The starting design was an 87-residue minibinder directed at a Gcp-like domain-containing protein from Metamycoplasma. All structures and binding outcomes described here were computed, and none was measured.

Target sequence: MNLFIETCLDDLYLILFKNNGKIVSKIKLNDITKKTDIFFENLNYVLNEAEIQINEVKKIYVTKGPGSFNGSRIGFLFARTIAQISDSELFTIPTYILFYVQHLLMFFPKSIINIKANKHSIYKITLSDNLKKISMELIMNENNYEKLNYDLFEKNIFTYLNFSKKVDKDNLLKEELIYLSNPQIGELKW

Starting binder sequence: MSEYEYEFTIIIKSDAKKGAYLIAFAGDEPEELSETPGKKRIEKFIDSALKVFGFSEEERKEIIEELKEEVEKNPNGTVSLKVRKRR

Predicted complex (target, then binder):
Amino acid sequence: MNLFIETCLDDLYLILFKNNGKIVSKIKLNDITKKTDIFFENLNYVLNEAEIQINEVKKIYVTKGPGSFNGSRIGFLFARTIAQISDSELFTIPTYILFYVQHLLMFFPKSIINIKANKHSIYKITLSDNLKKISMELIMNENNYEKLNYDLFEKNIFTYLNFSKKVDKDNLLKEELIYLSNPQIGELKW
Amino acid sequence: MSEYEYEFTIIIKSDAKKGAYLIAFAGDEPEELSETPGKKRIEKFIDSALKVFGFSEEERKEIIEELKEEVEKNPNGTVSLKVRKRR
Repeated sequence: MNLFIETCLDDLYLILFKNNGKIVSKIKLNDITKKTDIFFENLNYVLNEAEIQINEVKKIYVTKGPGSFNGSRIGFLFARTIAQISDSELFTIPTYILFYVQHLLMFFPKSIINIKANKHSIYKITLSDNLKKISMELIMNENNYEKLNYDLFEKNIFTYLNFSKKVDKDNLLKEELIYLSNPQIGELKW
Repeated sequence: MSEYEYEFTIIIKSDAKKGAYLIAFAGDEPEELSETPGKKRIEKFIDSALKVFGFSEEERKEIIEELKEEVEKNPNGTVSLKVRKRR
């Protein structure tokens, strides 16, 4: 069983799926500001609907930001904790990669991806050279940020998640959330 | 191989004015959550987390009571409790 956790964007999104891409259980709660309060309750719901326990989840995919400061923490820290204390494997993916894949699947590739940070700010991510050069800066939020197409994601799960990074057990504590910060020029670490 | 399915530490940062408001779940290296529920909601949060890890109702009640006792002993500091779930 595989789990995908997305808590960096506007919504709480948890999805259980098989290695063949079959979706077993999911929850999507829109516009959740205090995701920490409800994260485990909704994870319990998704597990119970699938009639499985967390120890049957052998692969955990989690977004690592940029995005909501508090939202990204609960999802990422939980996923990393499970990988630390069990045989589950951790895979991480930056939020902007989800939108990069989404744009390719929609035949509208973009070099600029805007991701909401909070009600005042967005991360402006500039991609170049097939993801070889990535820069990021905070700009004013004018409601000009990306929205994840969940139906497209669910139909193409491994097209998105094949971009994820497997985190070896020895490197779990070195895996970090992407937030920040100062604009960066050059290759981003994920 | 460990005889435990899970072994981890629950960490609560307590403040007499605000109650408990920082939680971490940790294996070898604890990491602090930057946003935590208020005191009343922290029990529900911990119960829900322990339920995800497969603790029985009786086990969860016992762990929560032990955490409450530790918070009473150290109401303005960091409290930690190591918990184990057998295979």

The binder's first helix lay across target Phe40 and Asn44, its first strand reached target Asn55 and Ile85, and a long loop ran past target Leu77 and Arg80.

## Mutant 1: Pro37→Leu

Binder Pro37, in the loop, had no lasting contact with the target. The leucine variant was predicted to associate more readily than the starting design and became the current lead. Leu37 only grazed target Asp37, but the binder shifted, bringing its Lys13 and Leu22 against target Trp190. Removing a rigid proline may have let the loop accommodate this placement.

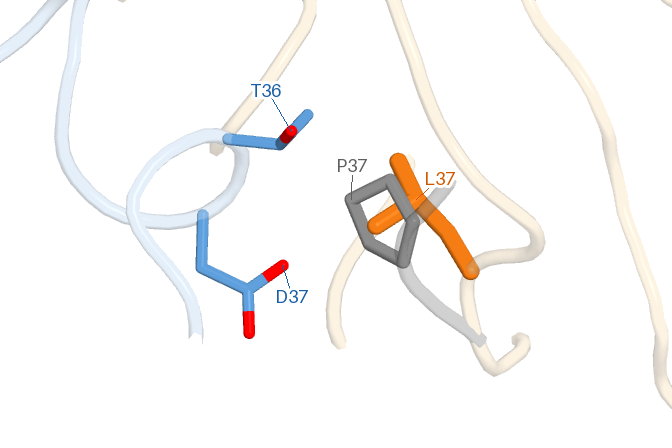
Pro37→Leu beside target Thr36 and Asp37, with the old side chain gray, the new one orange and target residues blue. Each close-up shows one of several predicted models, with close polar atoms joined by dashes; the discussion ignores those that don't recur across predictions.

## Mutant 2: Phe8→Leu + Ser14→Ala + Glu35→Gln

In the binder's first strand, Phe8 rested on target Ile85 and Ser14 had no regular partner, while loop residue Glu35 hydrogen-bonded to target Thr36 and Asn70. With these changes introduced, predicted affinity fell. Leu8 made only marginal contact, Ala14 made none, and Gln35 kept target Thr36 but lost Asn70. This mutant alone could not apportion the loss.

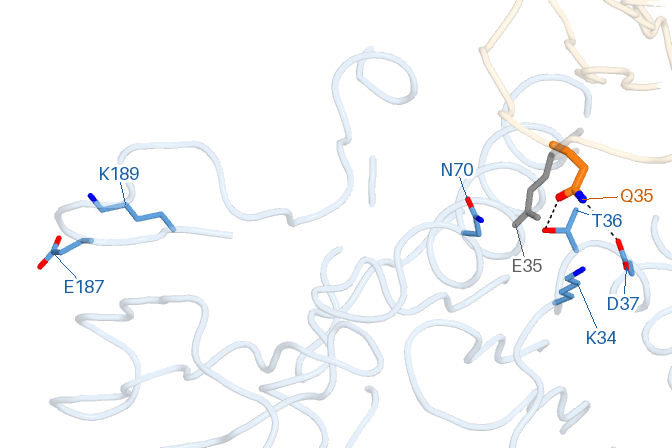
Glu35→Gln near target Thr36, Asp37 and Asn70.

## Mutant 3: Phe8→Leu

Here the ring resting on target Ile85 was replaced alone. The change destabilized the modelled complex. Leu8 only brushed target Thr81 and Ile85, and binder Tyr6 lost its hydrogen bond to the backbone of target Asn55. Leucine was probably too small to keep this strand seated.

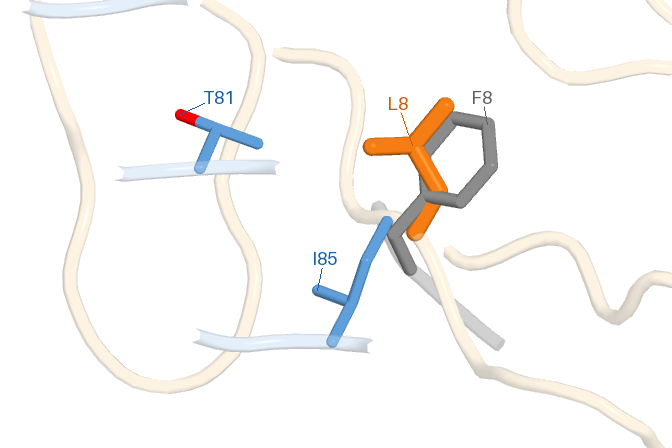
Phe8→Leu beside target Thr81 and Ile85.

## Mutant 4: Phe25→Arg

Binder Phe25, in the second strand, lightly touched target Thr81. The arginine variant was predicted to associate less readily than the current lead. Arg25 found no stable partner, and binder Leu22 left target Trp190. A charge seemed ill suited to this largely nonpolar stretch of the target.

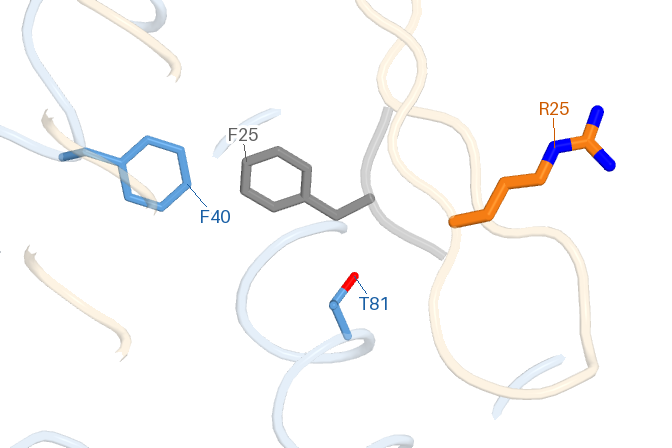
Phe25→Arg with target Phe40 and Thr81.

## Mutant 5: Lys13→Trp

Binder Lys13, in the first strand, lay against target Trp190. With tryptophan introduced, computed affinity fell. Trp13 did not keep the contact, suggesting that a flexible, positively charged side chain fitted the target's indole better than a second bulky ring did.

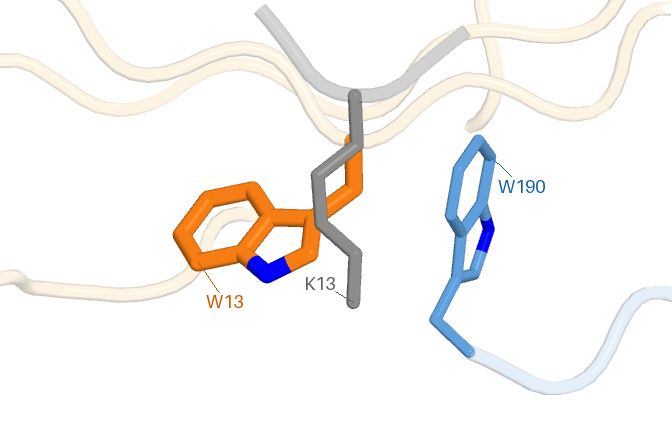
Lys13→Trp with target Trp190.

## Mutant 6: Thr36→Glu + Phe45→Lys + Phe53→Ala

Binder Thr36, in the loop, had no lasting contact. In the helix, Phe45 met target Thr36 and Phe40, and Phe53 met target Ile82 and Ile85. The combination was predicted to destabilize the complex severely. The binder could not be placed reliably, so its new contacts were unknown. Losing two hydrophobic rings was a plausible cause, although no change was isolated.

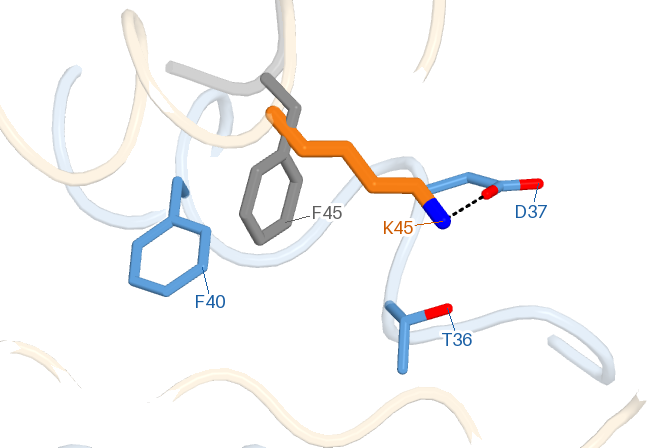
Phe45→Lys with target Thr36, Asp37 and Phe40.

## Mutant 7: Phe45→Ser + Ala49→Lys + Val52→Leu

All three original helix residues touched target Phe40, and Val52 also reached target Leu43, Ile54 and Phe78. The variant was predicted to associate far less readily than the current lead. No dependable bound arrangement emerged. Together, the changes probably made a closely fitting nonpolar face too polar or too crowded.

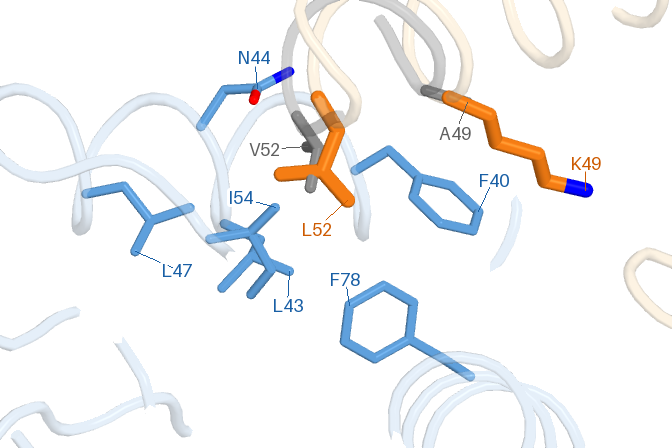
Val52→Leu + Ala49→Lys with target Phe40, Leu43, Ile54 and Phe78.

## Mutant 8: Glu29→Leu

Binder Glu29, in the loop, leaned on target Leu173. With leucine introduced, predicted affinity fell. Leu29 kept that contact without adding another, while binder Glu32 lost a salt bridge to target Arg73. The cost may therefore have arisen elsewhere in the loop.

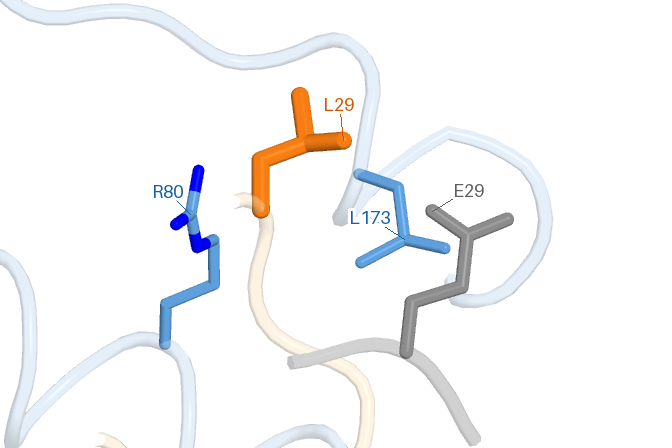
Glu29→Leu near target Arg80 and Leu173, with the old binder overlaid on the new pose.

## Mutant 9: Asp15→Asn + Ser34→Asn + Phe45→Ile

Binder Asp15, in the first strand, lacked a regular partner, loop residue Ser34 grazed target Thr36, and helix residue Phe45 met target Thr36 and Phe40. The combination stabilized the modelled complex, and all three changes entered the current lead. Asn15 now lay against target Trp190, Asn34 skimmed target Phe69, Asn70 and Arg73, and Ile45 sat on target Thr36 and Asp37. A neutral amide may suit the tryptophan surface better than a carboxylate, but this mutant did not separate the contributions.

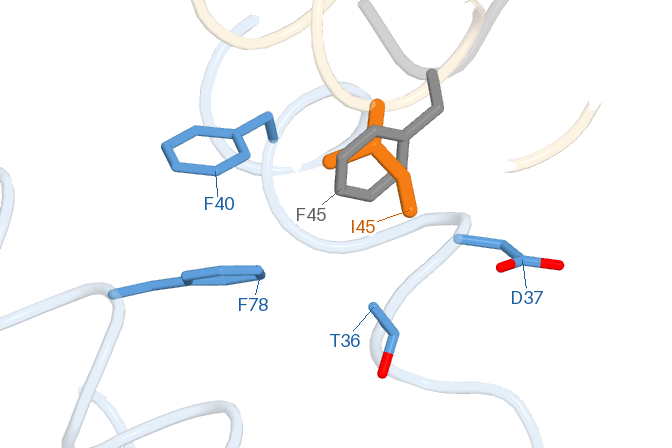
Phe45→Ile with target Thr36, Asp37, Phe40 and Phe78.

## Mutant 10: Lys13→Asn + Phe25→His + Asn34→Glu

Binder Lys13 contacted target Trp190, Phe25 now rested on target Phe78 and Thr81, and Asn34 skimmed the surface around target Asn70. The variant was predicted to associate far less readily than the current lead. Asn13 and Glu34 had no lasting contacts, His25 only brushed target Thr36, and the binder shifted. Its Asn15 and Leu22 also left target Trp190, so losing that patch probably contributed.

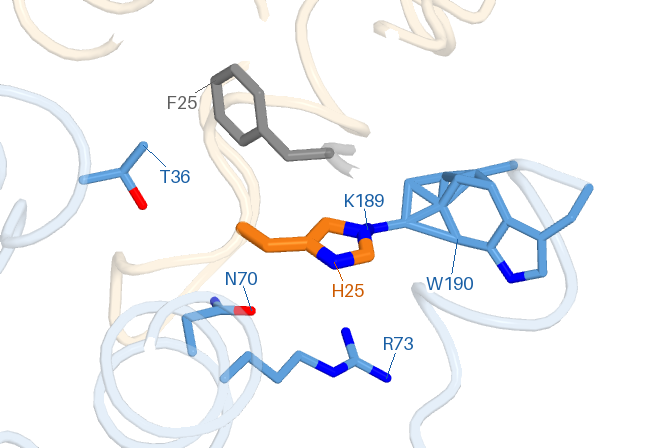
Phe25→His with target Thr36, Asn70, Arg73 and Trp190, with the old binder overlaid on the new pose.

## Mutant 11: Asn34→Asp

Binder Asn34 made light contact with target Phe69, Asn70 and Arg73. With aspartate introduced, computed affinity fell sharply. Asp34 retained only a glancing contact with target Asn70. The two side chains are similar in size, which points to the negative charge, although such faint contacts did not explain so large a loss.

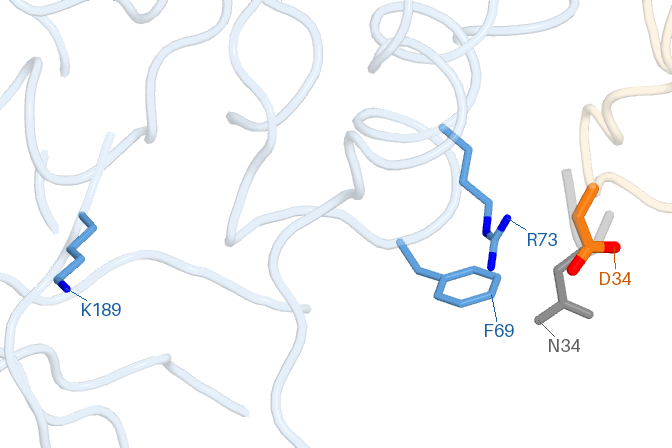
Asn34→Asp near target Phe69, Arg73 and Lys189.

## Mutant 12: Tyr21→Ile

Binder Tyr21, in the second strand, just reached target Trp190. The change strongly destabilized the predicted complex. Ile21 had no regular partner, binder Asn15 lost target Trp190, and binder Phe25 lost target Thr81. The tyrosine may have served mainly to position its neighbors.

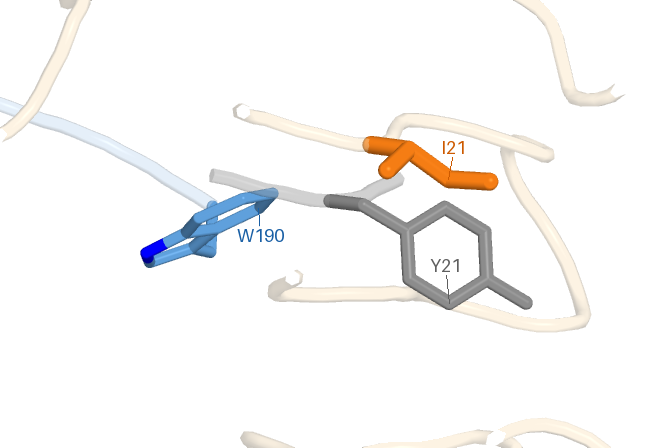
Tyr21→Ile with target Trp190.

## Mutant 13: Ser48→Trp

Binder Ser48, in the helix, sat against target Phe40 and made a backbone hydrogen bond to target Asn44. The tryptophan variant was predicted to associate far less readily than the current lead. Trp48 still touched Phe40, but the binder moved, losing that hydrogen bond and the salt bridge from its Lys44 to target Glu41. The indole probably lacked room.

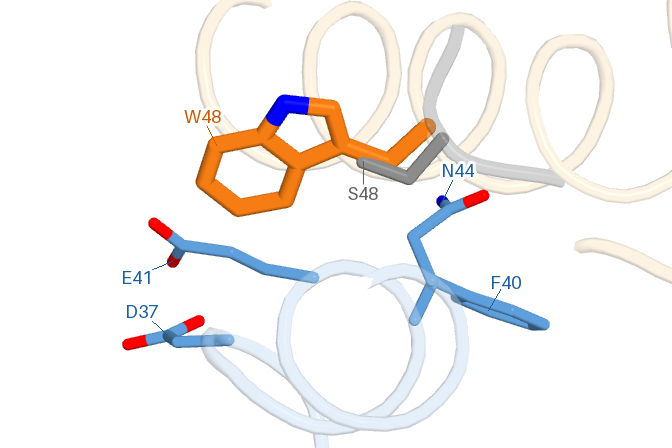
Ser48→Trp with target Asp37, Phe40, Glu41 and Asn44.

## Mutant 14: Ser48→Phe

The same serine, adjoining target Phe40 and Asn44, was replaced by phenylalanine. With this ring introduced, predicted affinity fell steeply. Phe48 kept contact with target Phe40, but the binder again shifted and lost the same two polar interactions, supporting a size limit here.

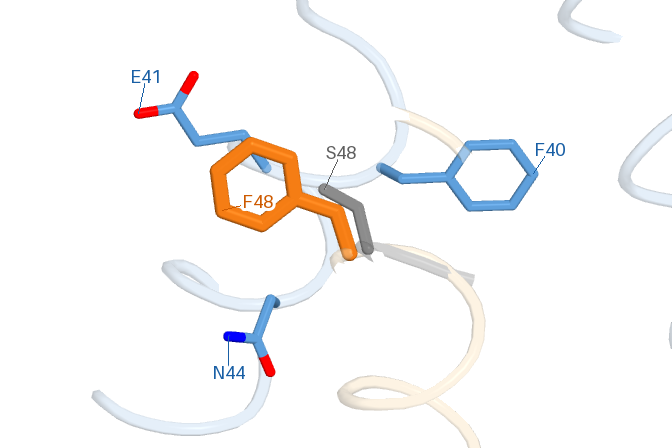
Ser48→Phe with target Phe40, Glu41 and Asn44.

## Mutant 15: Ile45→Phe

Binder Ile45, seated on target Thr36 and Asp37, was returned to its starting identity. The reversal destabilized the modelled complex. Phe45 reached target Thr36, Phe40 and Ile74, but binder Phe25 lost target Thr81 and binder Phe53 lost target Ile54. Isoleucine thus appeared to account for some of the gain in mutant 9, perhaps by letting its neighbors settle better.

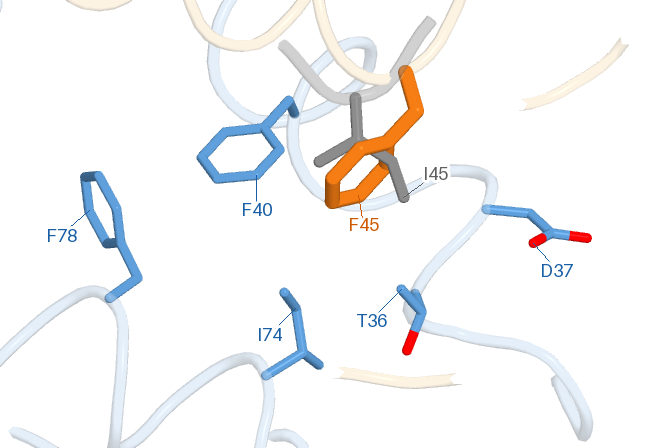
Ile45→Phe with target Thr36, Asp37, Phe40 and Ile74.

## Mutant 16: Gly27→Ile

Binder Gly27, in the loop, grazed target Gln84 and Leu173. The isoleucine variant was predicted to associate less readily than the current lead. Ile27 made fuller contact, with target Gln84 and Ile85, so the contacts did not explain the loss. The loop may need glycine's backbone freedom.

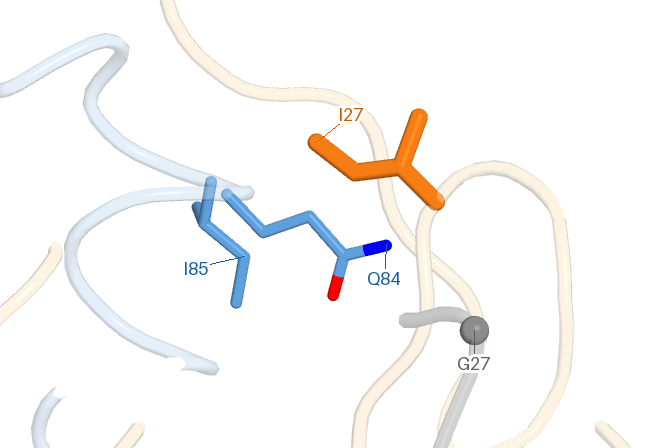
Gly27→Ile near target Gln84 and Ile85, with the old binder overlaid on the new pose.

## Mutant 17: Asp28→Met

Binder Asp28, in the loop, formed a salt bridge with target Arg80 and a hydrogen bond to target Thr81. With methionine introduced, predicted affinity rose, and this mutant became the current lead. Met28 lay against target Leu77 and Phe78, binder Ala26 reached target Ile85, and binder Leu33 gained a backbone hydrogen bond to target Arg73. Covering nonpolar surface apparently outweighed the lost polar interactions.

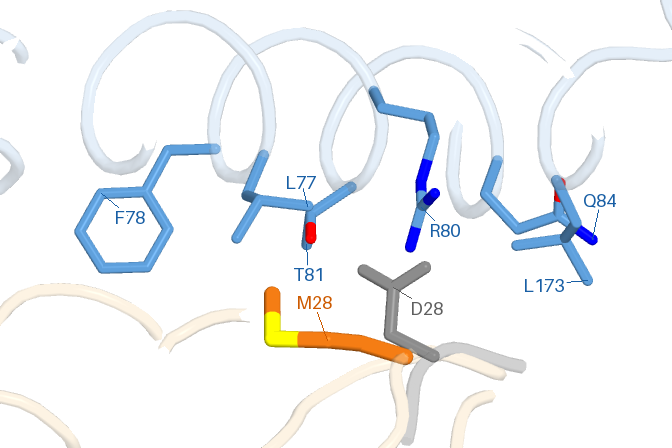
Asp28→Met with target Leu77, Phe78, Arg80 and Thr81.

## Final design and target preferences

Mutant 17 was the best design overall, carrying Asp15→Asn + Asp28→Met + Ser34→Asn + Pro37→Leu + Phe45→Ile. It was predicted to bind far better than the starting design, with a confidently modelled interface.

Final binder sequence: MSEYEYEFTIIIKSNAKKGAYLIAFAGMEPEELNETLGKKRIEKIIDSALKVFGFSEEERKEIIEELKEEVEKNPNGTVSLKVRKRR

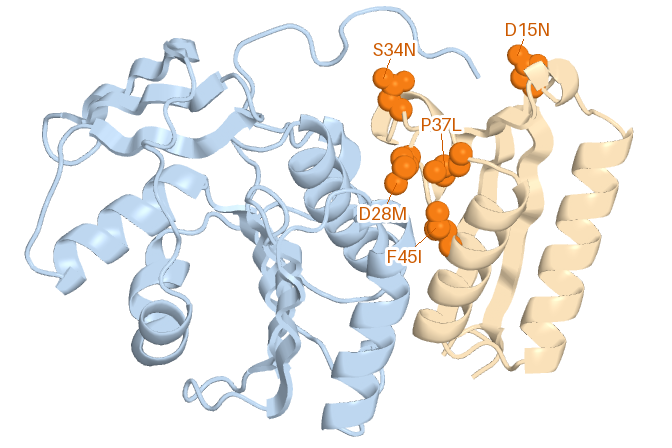
The final complex, with the target pale blue, the binder pale orange and side chains that differ from the start as orange spheres.

The predictions favored a largely nonpolar binder helix face over the target surface from Thr36 and Phe40 to Ile85, with isoleucine at 45 and a small residue at 48. Binder Ala49, Val52 and Phe53 completed that face, although they were changed only in combinations. Along target Leu77 to Ile85, the preferred binder residues were phenylalanine at 8 and 25 and methionine at 28. Target Trp190 offered a further patch, held by binder Lys13, Asn15 and Leu22 and apparently supported by Tyr21. In the binder's loop, the predictions favored Gly27, Glu29, a neutral Asn34 and Leu37.

They disfavored bulky rings at binder positions 13 and 48, a negative charge at 34, arginine at 25, aliphatic replacements for the rings at 8 and 21, and combinations that put lysine on the nonpolar helix face.